# Substitutions in a minibinder against a Hymenobacter response regulator

The target was a response regulator from Hymenobacter.

Target sequence: MPPLTTVLLVDDDSTTNFLNKLLLTRMGVAEQVLLAENGEQALRTIVQTCSAPAAAPCPQLILLDMNMPVMNGLAFLEAYAQLPRDQQSAIVIIMLTTSLHPLDLGRVQRQPIAGFLSKPLTKEKVTAILAEHFPAPG

Starting minibinder: SYIWFLFEDEDEQEEVEEFFDEHLRRLLSSKNRRQFRKFLRQFADVFSDEQLERLRRLYEKVLKNDGAIEEFVREFRRDLRKFVREKRRQ

Modelled complex:
Amino acid sequence: MPPLTTVLLVDDDSTTNFLNKLLLTRMGVAEQVLLAENGEQALRTIVQTCSAPAAAPCPQLILLDMNMPVMNGLAFLEAYAQLPRDQQSAIVIIMLTTSLHPLDLGRVQRQPIAGFLSKPLTKEKVTAILAEHFPAPG
Amino acid sequence: SYIWFLFEDEDEQEEVEEFFDEHLRRLLSSKNRRQFRKFLRQFADVFSDEQLERLRRLYEKVLKNDGAIEEFVREFRRDLRKFVREKRRQ
Repeated sequence: MPPLTTVLLVDDDSTTNFLNKLLLTRMGVAEQVLLAENGEQALRTIVQTCSAPAAAPCPQLILLDMNMPVMNGLAFLEAYAQLPRDQQSAIVIIMLTTSLHPLDLGRVQRQPIAGFLSKPLTKEKVTAILAEHFPAPG
Repeated sequence: SYIWFLFEDEDEQEEVEEFFDEHLRRLLSSKNRRQFRKFLRQFADVFSDEQLERLRRLYEKVLKNDGAIEEFVREFRRDLRKFVREKRRQ
């Protein structure tokens, strides 16, 4: 049985979304992996899944690309923070970036995120996310 | 490589290949040059320069004619199988 119900992958690069979904599927991380290609799609998915009545389970984990052309990761986080609290609670958001530039890290540390990882997403990085944020009941 | 991990389990290889075929059909049908270039870059360390150039030429055919999509998918799968076969020997 997968440890998670739903993971949402948010990246404007459709191949990155595809490869990350395939990785998570091979690892058996979640029952469902949803994709969004920009911040607006991601917000719509959150509203559709995390408000009652919901067609699909609310994501427990969001892997969010920092640099997207329509709505970048920071703009997404700002809009996400304005959603009703019942649509935000208990979602772990991890930012994925090609660069861990200090100015960018400073800007997002005041946002509702659990952490940062560099691209590419790997088995080791996914395992670390699960261990830290989704530990087995004890 | 990250790509190799996706194929480590020989019993699942055909299923993984089908996922690639489905993704490629969507990608090629979109005719999105930027996304195609990003896709092919993921295979820069997987395929030879000759294989990459052949796939780029096939993509130009796809831009002109959707009938070329299945030719691209077939050639990509052939290249991918060659990579996997070579990795299994190592």

None of these binders was made or assayed; all structures and binding effects are computed predictions.

## 1. F5L

With F5L, the binder ended up with about the same predicted binding as the starting design, which remained the reference for comparison. In binder helix 1, F5 had rested against target L23, M27 and K123, whereas the smaller leucine found no lasting partner. The ring's contacts therefore seemed to offer little net benefit.

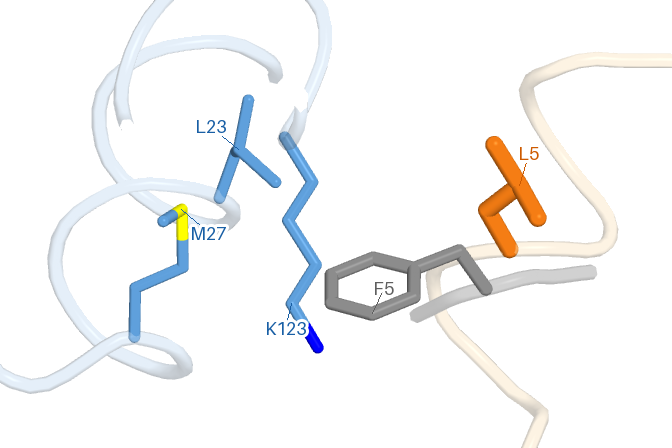
F5L beside target L23, M27 and K123, with the old side chain in gray, the new one in orange and target residues in blue. These views use one predicted model apiece and draw its polar contacts as dashes; the discussion ignores those that don't recur across predictions.

## 2. F5E

F5E was predicted to be favorable for binding. Glutamate exchanged the ring's packing for a hydrogen bond to the backbone of target K123. Elsewhere, binder E15 gained a salt bridge to target R26 and binder Q42 a hydrogen bond to target T16, while binder L6 lost its backbone hydrogen bond to R26.

A polar contact may have suited this position better than hydrophobic bulk, although the other new bonds could also have contributed. This variant became the reference.

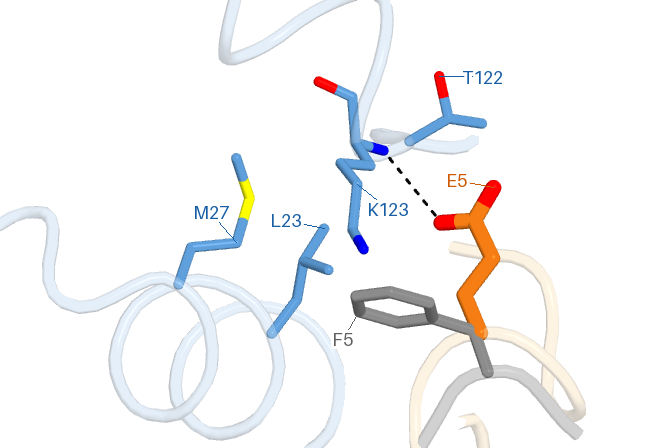
F5E with target L23, M27, T122 and K123.

## 3. H23V

The model's output for H23V was severely impaired binding. H23, in binder helix 2, had lain against target S14 and F18 and hydrogen-bonded to T15. Valine can supply neither a flat ring nor a side-chain hydrogen bond, which may explain why the binder could no longer be placed reliably on the target. Histidine was retained.

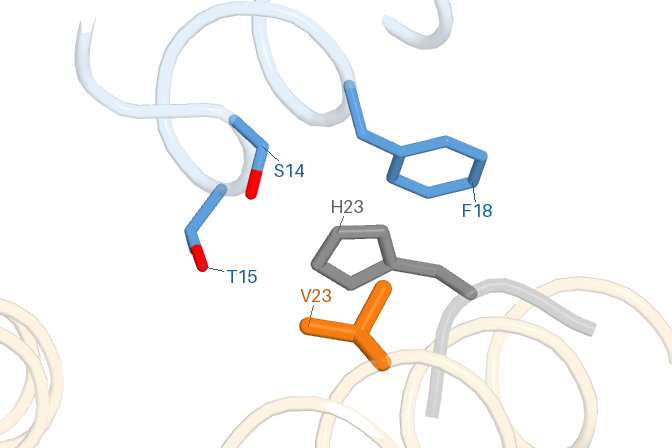
H23V with target S14, T15 and F18.

## 4. F39Y

Variant F39Y had lower predicted affinity than the reference and was set aside. Either ring at this helix 3 position leaned on target T15, but with tyrosine, binder Q35 lost its hydrogen bonds to target D12 and S14. Accommodating the extra hydroxyl apparently disturbed a polar network one helical turn away.

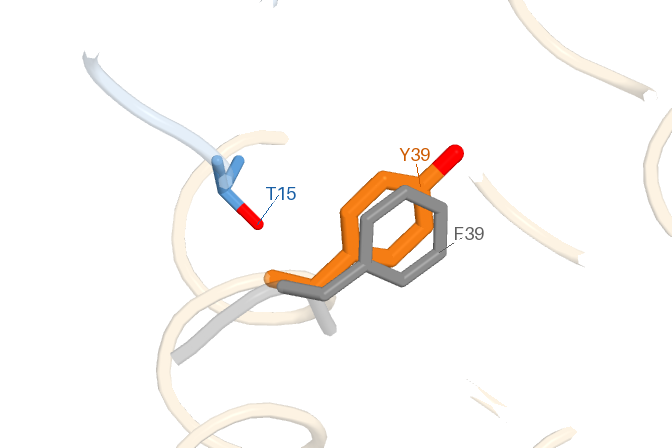
F39Y next to target T15.

## 5. Q42V

When Q42V was evaluated, the result was modelled as a looser binder than the reference. Q42, in binder helix 3, had touched target T15 and L19 and hydrogen-bonded to T16. Valine kept only the L19 contact, and the salt bridge from binder K38 to target D12 also disappeared. Glutamine's reach and amide group probably both mattered, and it stayed.

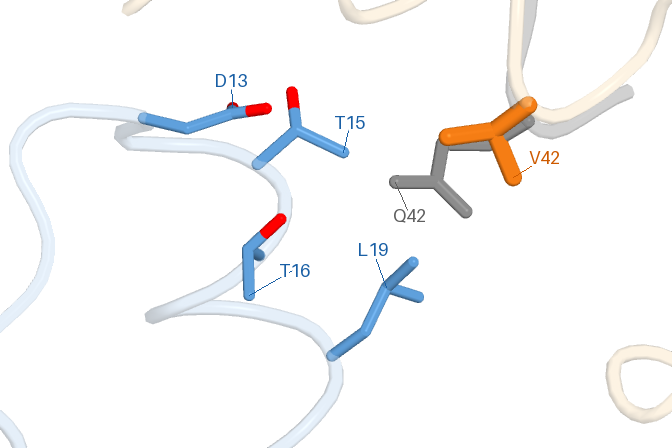
Q42V among target D13, T15, T16 and L19.

## 6. H23I

As for H23I, the binder ended up with far worse predicted binding, and the substitution was rejected. No dependable bound arrangement emerged. Although larger than valine, isoleucine is also branched and nonpolar, so extra hydrophobic volume seemed unable to replace histidine's fit against target S14 and F18 or its bond to T15.

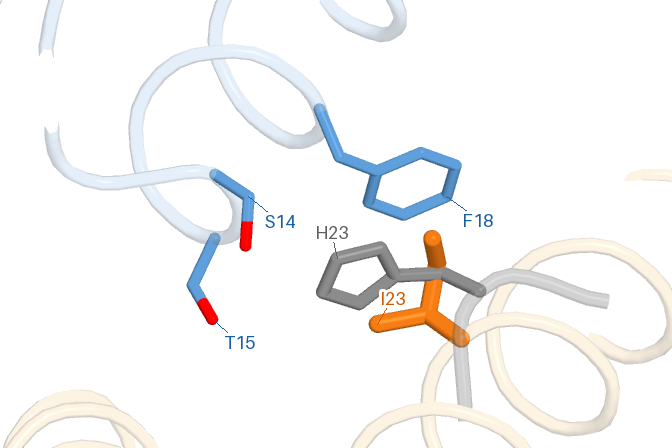
H23I with target S14, T15 and F18.

## 7. H23E

H23E was computed to be strongly unfavorable for binding and was dropped. The binder's position was again uncertain, leaving no new contacts to interpret. Glutamate can accept a hydrogen bond from a threonine such as target T15, but it brings a negative charge and has no ring to lay against target F18. Polarity alone appeared insufficient.

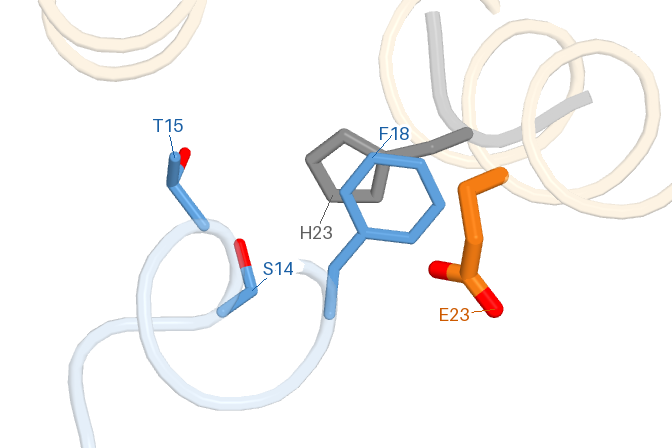
H23E with target S14, T15 and F18.

## 8. H23A

For H23A, the model returned greatly impaired binding, so the reference stood. Alanine removed the ring that had met target S14, T15 and F18, and no trustworthy complex was obtained. Since so small a residue is unlikely to clash, the simplest reading of all four replacements was that histidine's own interactions were needed.

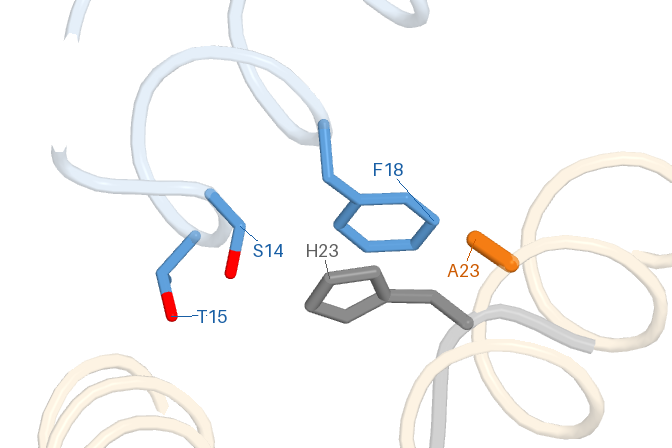
H23A with target S14, T15 and F18.

## 9. E8K

Variant E8K showed decreased predicted affinity and was not kept. In the reference, E8 of binder helix 1 formed a salt bridge with target K123; lysine made no persistent contact. Binder E5 also lost its hydrogen bond to the K123 backbone, although binder Y2 gained one to target N20. Bringing like charges together plausibly loosened this part of the interface.

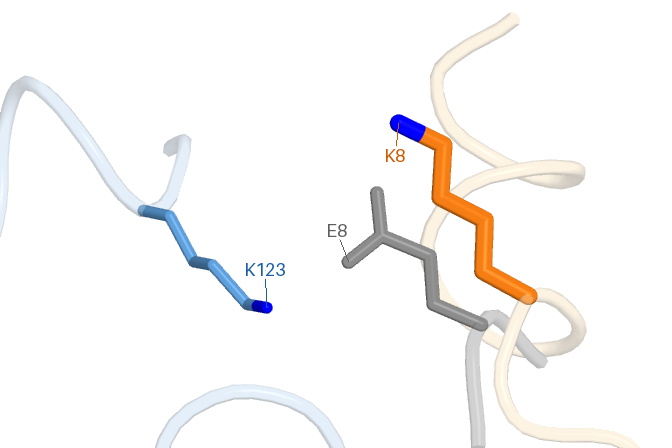
E8K next to target K123.

## 10. Q42L

The substitution evaluated next was Q42L, and it gave a much looser binder in the prediction. Leucine only grazed target T15 and L19 and could not hydrogen-bond to T16. The binder shifted, and three helix 1 contacts were lost: I3 with target L19, E5 with target K123, and L6 with target L23.

A backbone hydrogen bond from binder L6 to target R26 and a salt bridge from binder K38 to target D13 appeared, but evidently did not compensate. Like valine, leucine suggested a need for the polar tip of Q42, which was retained.

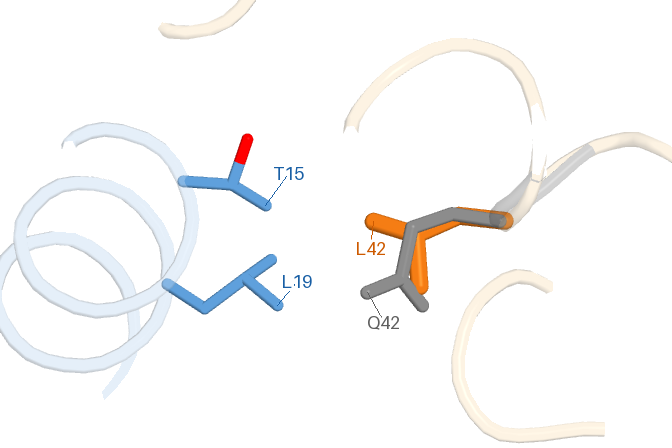
Q42L with target T15 and L19, the old binder superimposed on the new pose.

## 11. L27Y

With L27Y, the binder ended up binding worse in the model, and leucine stayed. Both residues at this helix 2 position merely brushed target S14 and T15, but with tyrosine, binder Q35 lost its hydrogen bonds to the S14 side chain and backbone. As with F39Y, added bulk may have unsettled a useful neighbor.

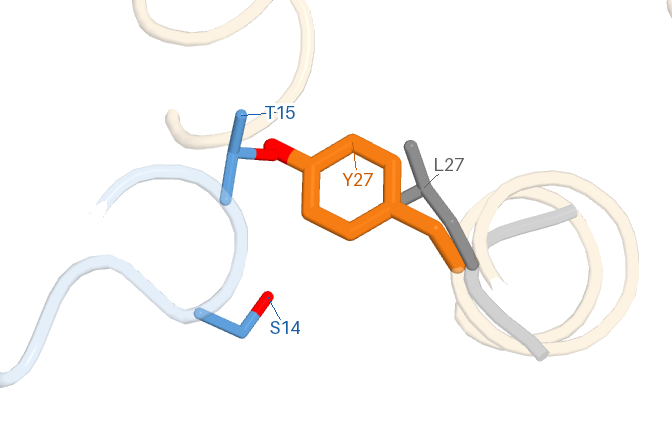
L27Y near target S14 and T15.

## 12. Y2L

Y2L was predicted to be neutral for binding. In the reference, Y2 near the start of binder helix 1 made only glancing contact with target L121, while leucine settled against target L19 and P120. Those nonpolar partners suit leucine chemically, yet the added packing brought no clear advantage, and the reference was unchanged.

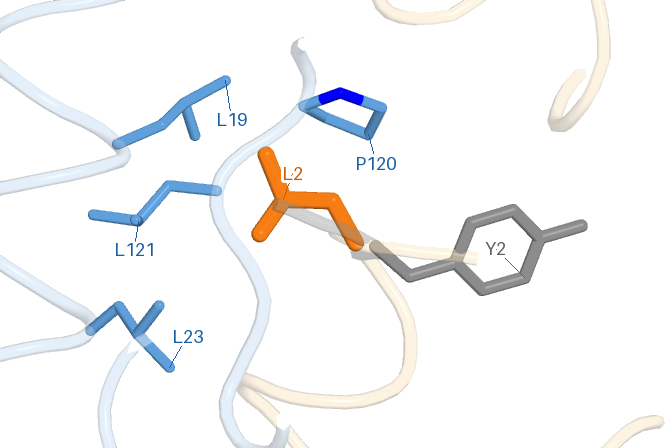
Y2L with target L19, L23, P120 and L121.

## 13. V73I

Model output for V73I indicated essentially unaltered binding. Neither valine nor isoleucine at this site in binder helix 5 engaged the target consistently, so the extra methylene presumably had little to influence. The substitution was not carried forward.

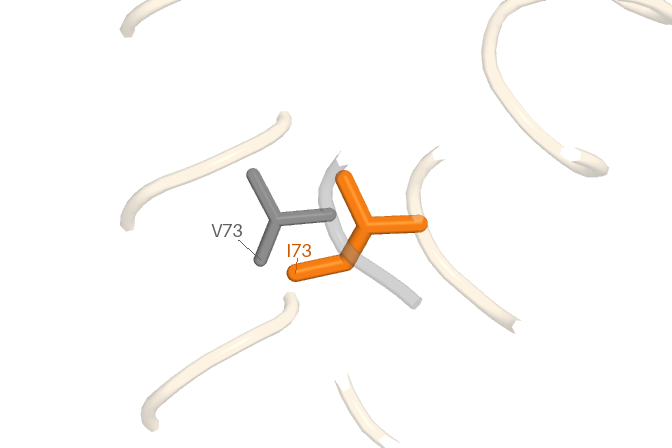
V73I, with no target residue near enough to be drawn.

## 14. Q35K

In variant Q35K, predicted affinity fell relative to the reference. Q35, in binder helix 3, had hydrogen-bonded to the backbones of target D12 and S14 and to the S14 side chain; lysine scarcely reached S14. An amide both donates and accepts hydrogen bonds, whereas lysine only donates, which may explain its poor fit despite the nearby acidic residues. Glutamine was kept.

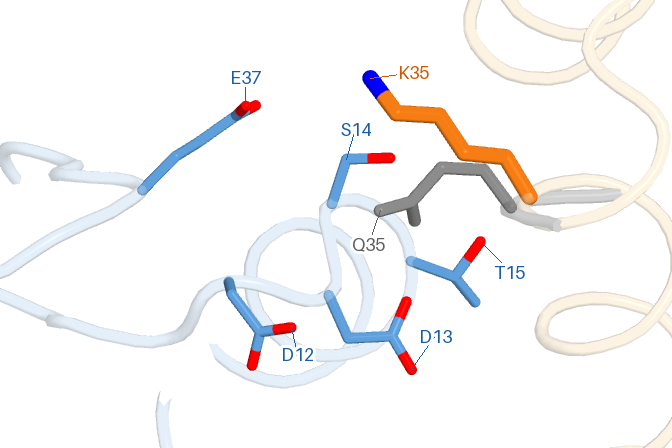
Q35K with target D12, D13, S14, T15 and E37.

## 15. F20K

On evaluation, F20K yielded a binder expected to be far looser than the reference, and it was discarded. F20, in binder helix 2, had spanned target F18, L19 and L22, but lysine retained only F18. Binder V16 gained contact with target L22. At target R26, a backbone hydrogen bond from binder L6 appeared and the salt bridge from binder E15 vanished.

The likeliest cost lay in replacing a broad aromatic cover for a hydrophobic patch with a flexible, charged chain.

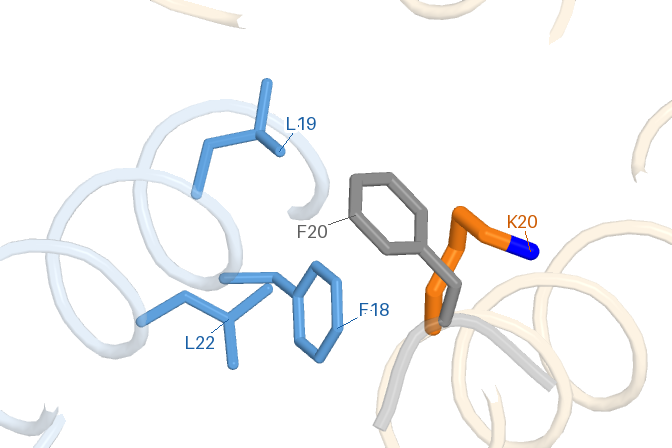
F20K with target F18, L19 and L22.

## 16. F19R

As for F19R, the binder ended up with better predicted binding. Arginine at this helix 2 position lay against target F18 and L22, as phenylalanine had. Binder H23 gained packing against target T15, while binder E15 lost its salt bridge to target R26.

Arginine can pack with its hydrocarbon stem while leaving its charge in water, which may explain why it fitted, though the contacts did not fully account for the gain. This variant became the reference.

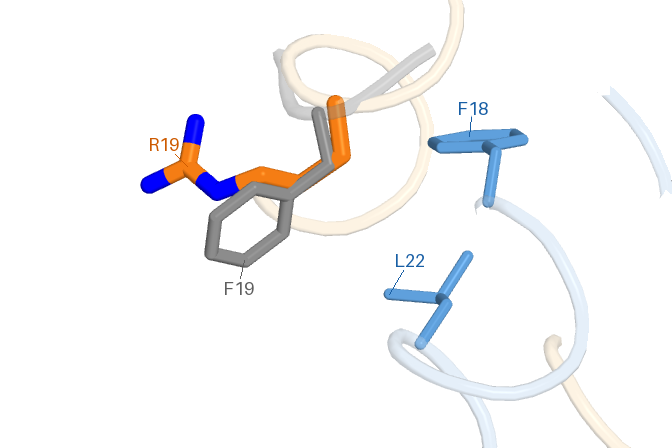
F19R with target F18 and L22.

## The resulting design

The best design was F5E/F19R, predicted to bind far better than the starting minibinder, with a confidently modelled interface.

Final sequence: SYIWELFEDEDEQEEVEERFDEHLRRLLSSKNRRQFRKFLRQFADVFSDEQLERLRRLYEKVLKNDGAIEEFVREFRRDLRKFVREKRRQ

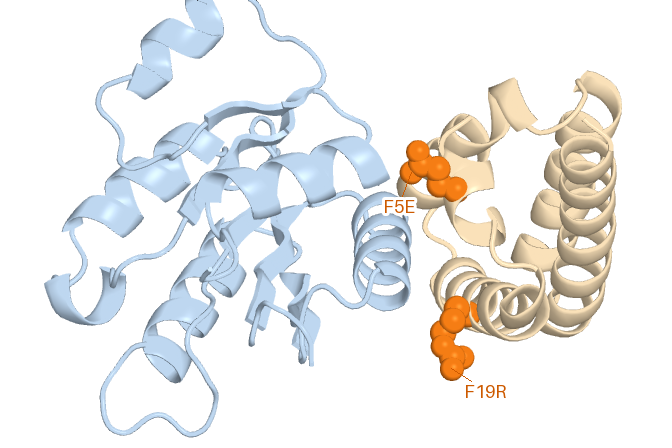
The whole final complex, with the target in pale blue, the binder in pale orange and the F5E/F19R side chains as orange spheres.

## What this target wants from a binder

At the center of the interface, the predictions favored binder F20 across the hydrophobic patch of target F18, L19 and L22, and binder H23 against target S14, T15 and F18. Lysine at position 20 and every replacement tried at 23 carried large predicted penalties.

In binder helix 3, they favored hydrogen-bonding amides: Q35 facing target D12 and S14, and Q42 facing target T16. Binder R34 and K38 formed salt bridges with target D12, though neither was varied. Lysine at 35 and aliphatic residues at 42 were best avoided, as were tyrosines at 27 or 39, which came with the loss of Q35 hydrogen bonds.

Charge was favored at particular binder sites: glutamate at 5, reaching the backbone of target K123, and arginine at 19, still packing against target F18 and L22. At binder position 8, also near K123, the predictions favored keeping glutamate and avoiding lysine.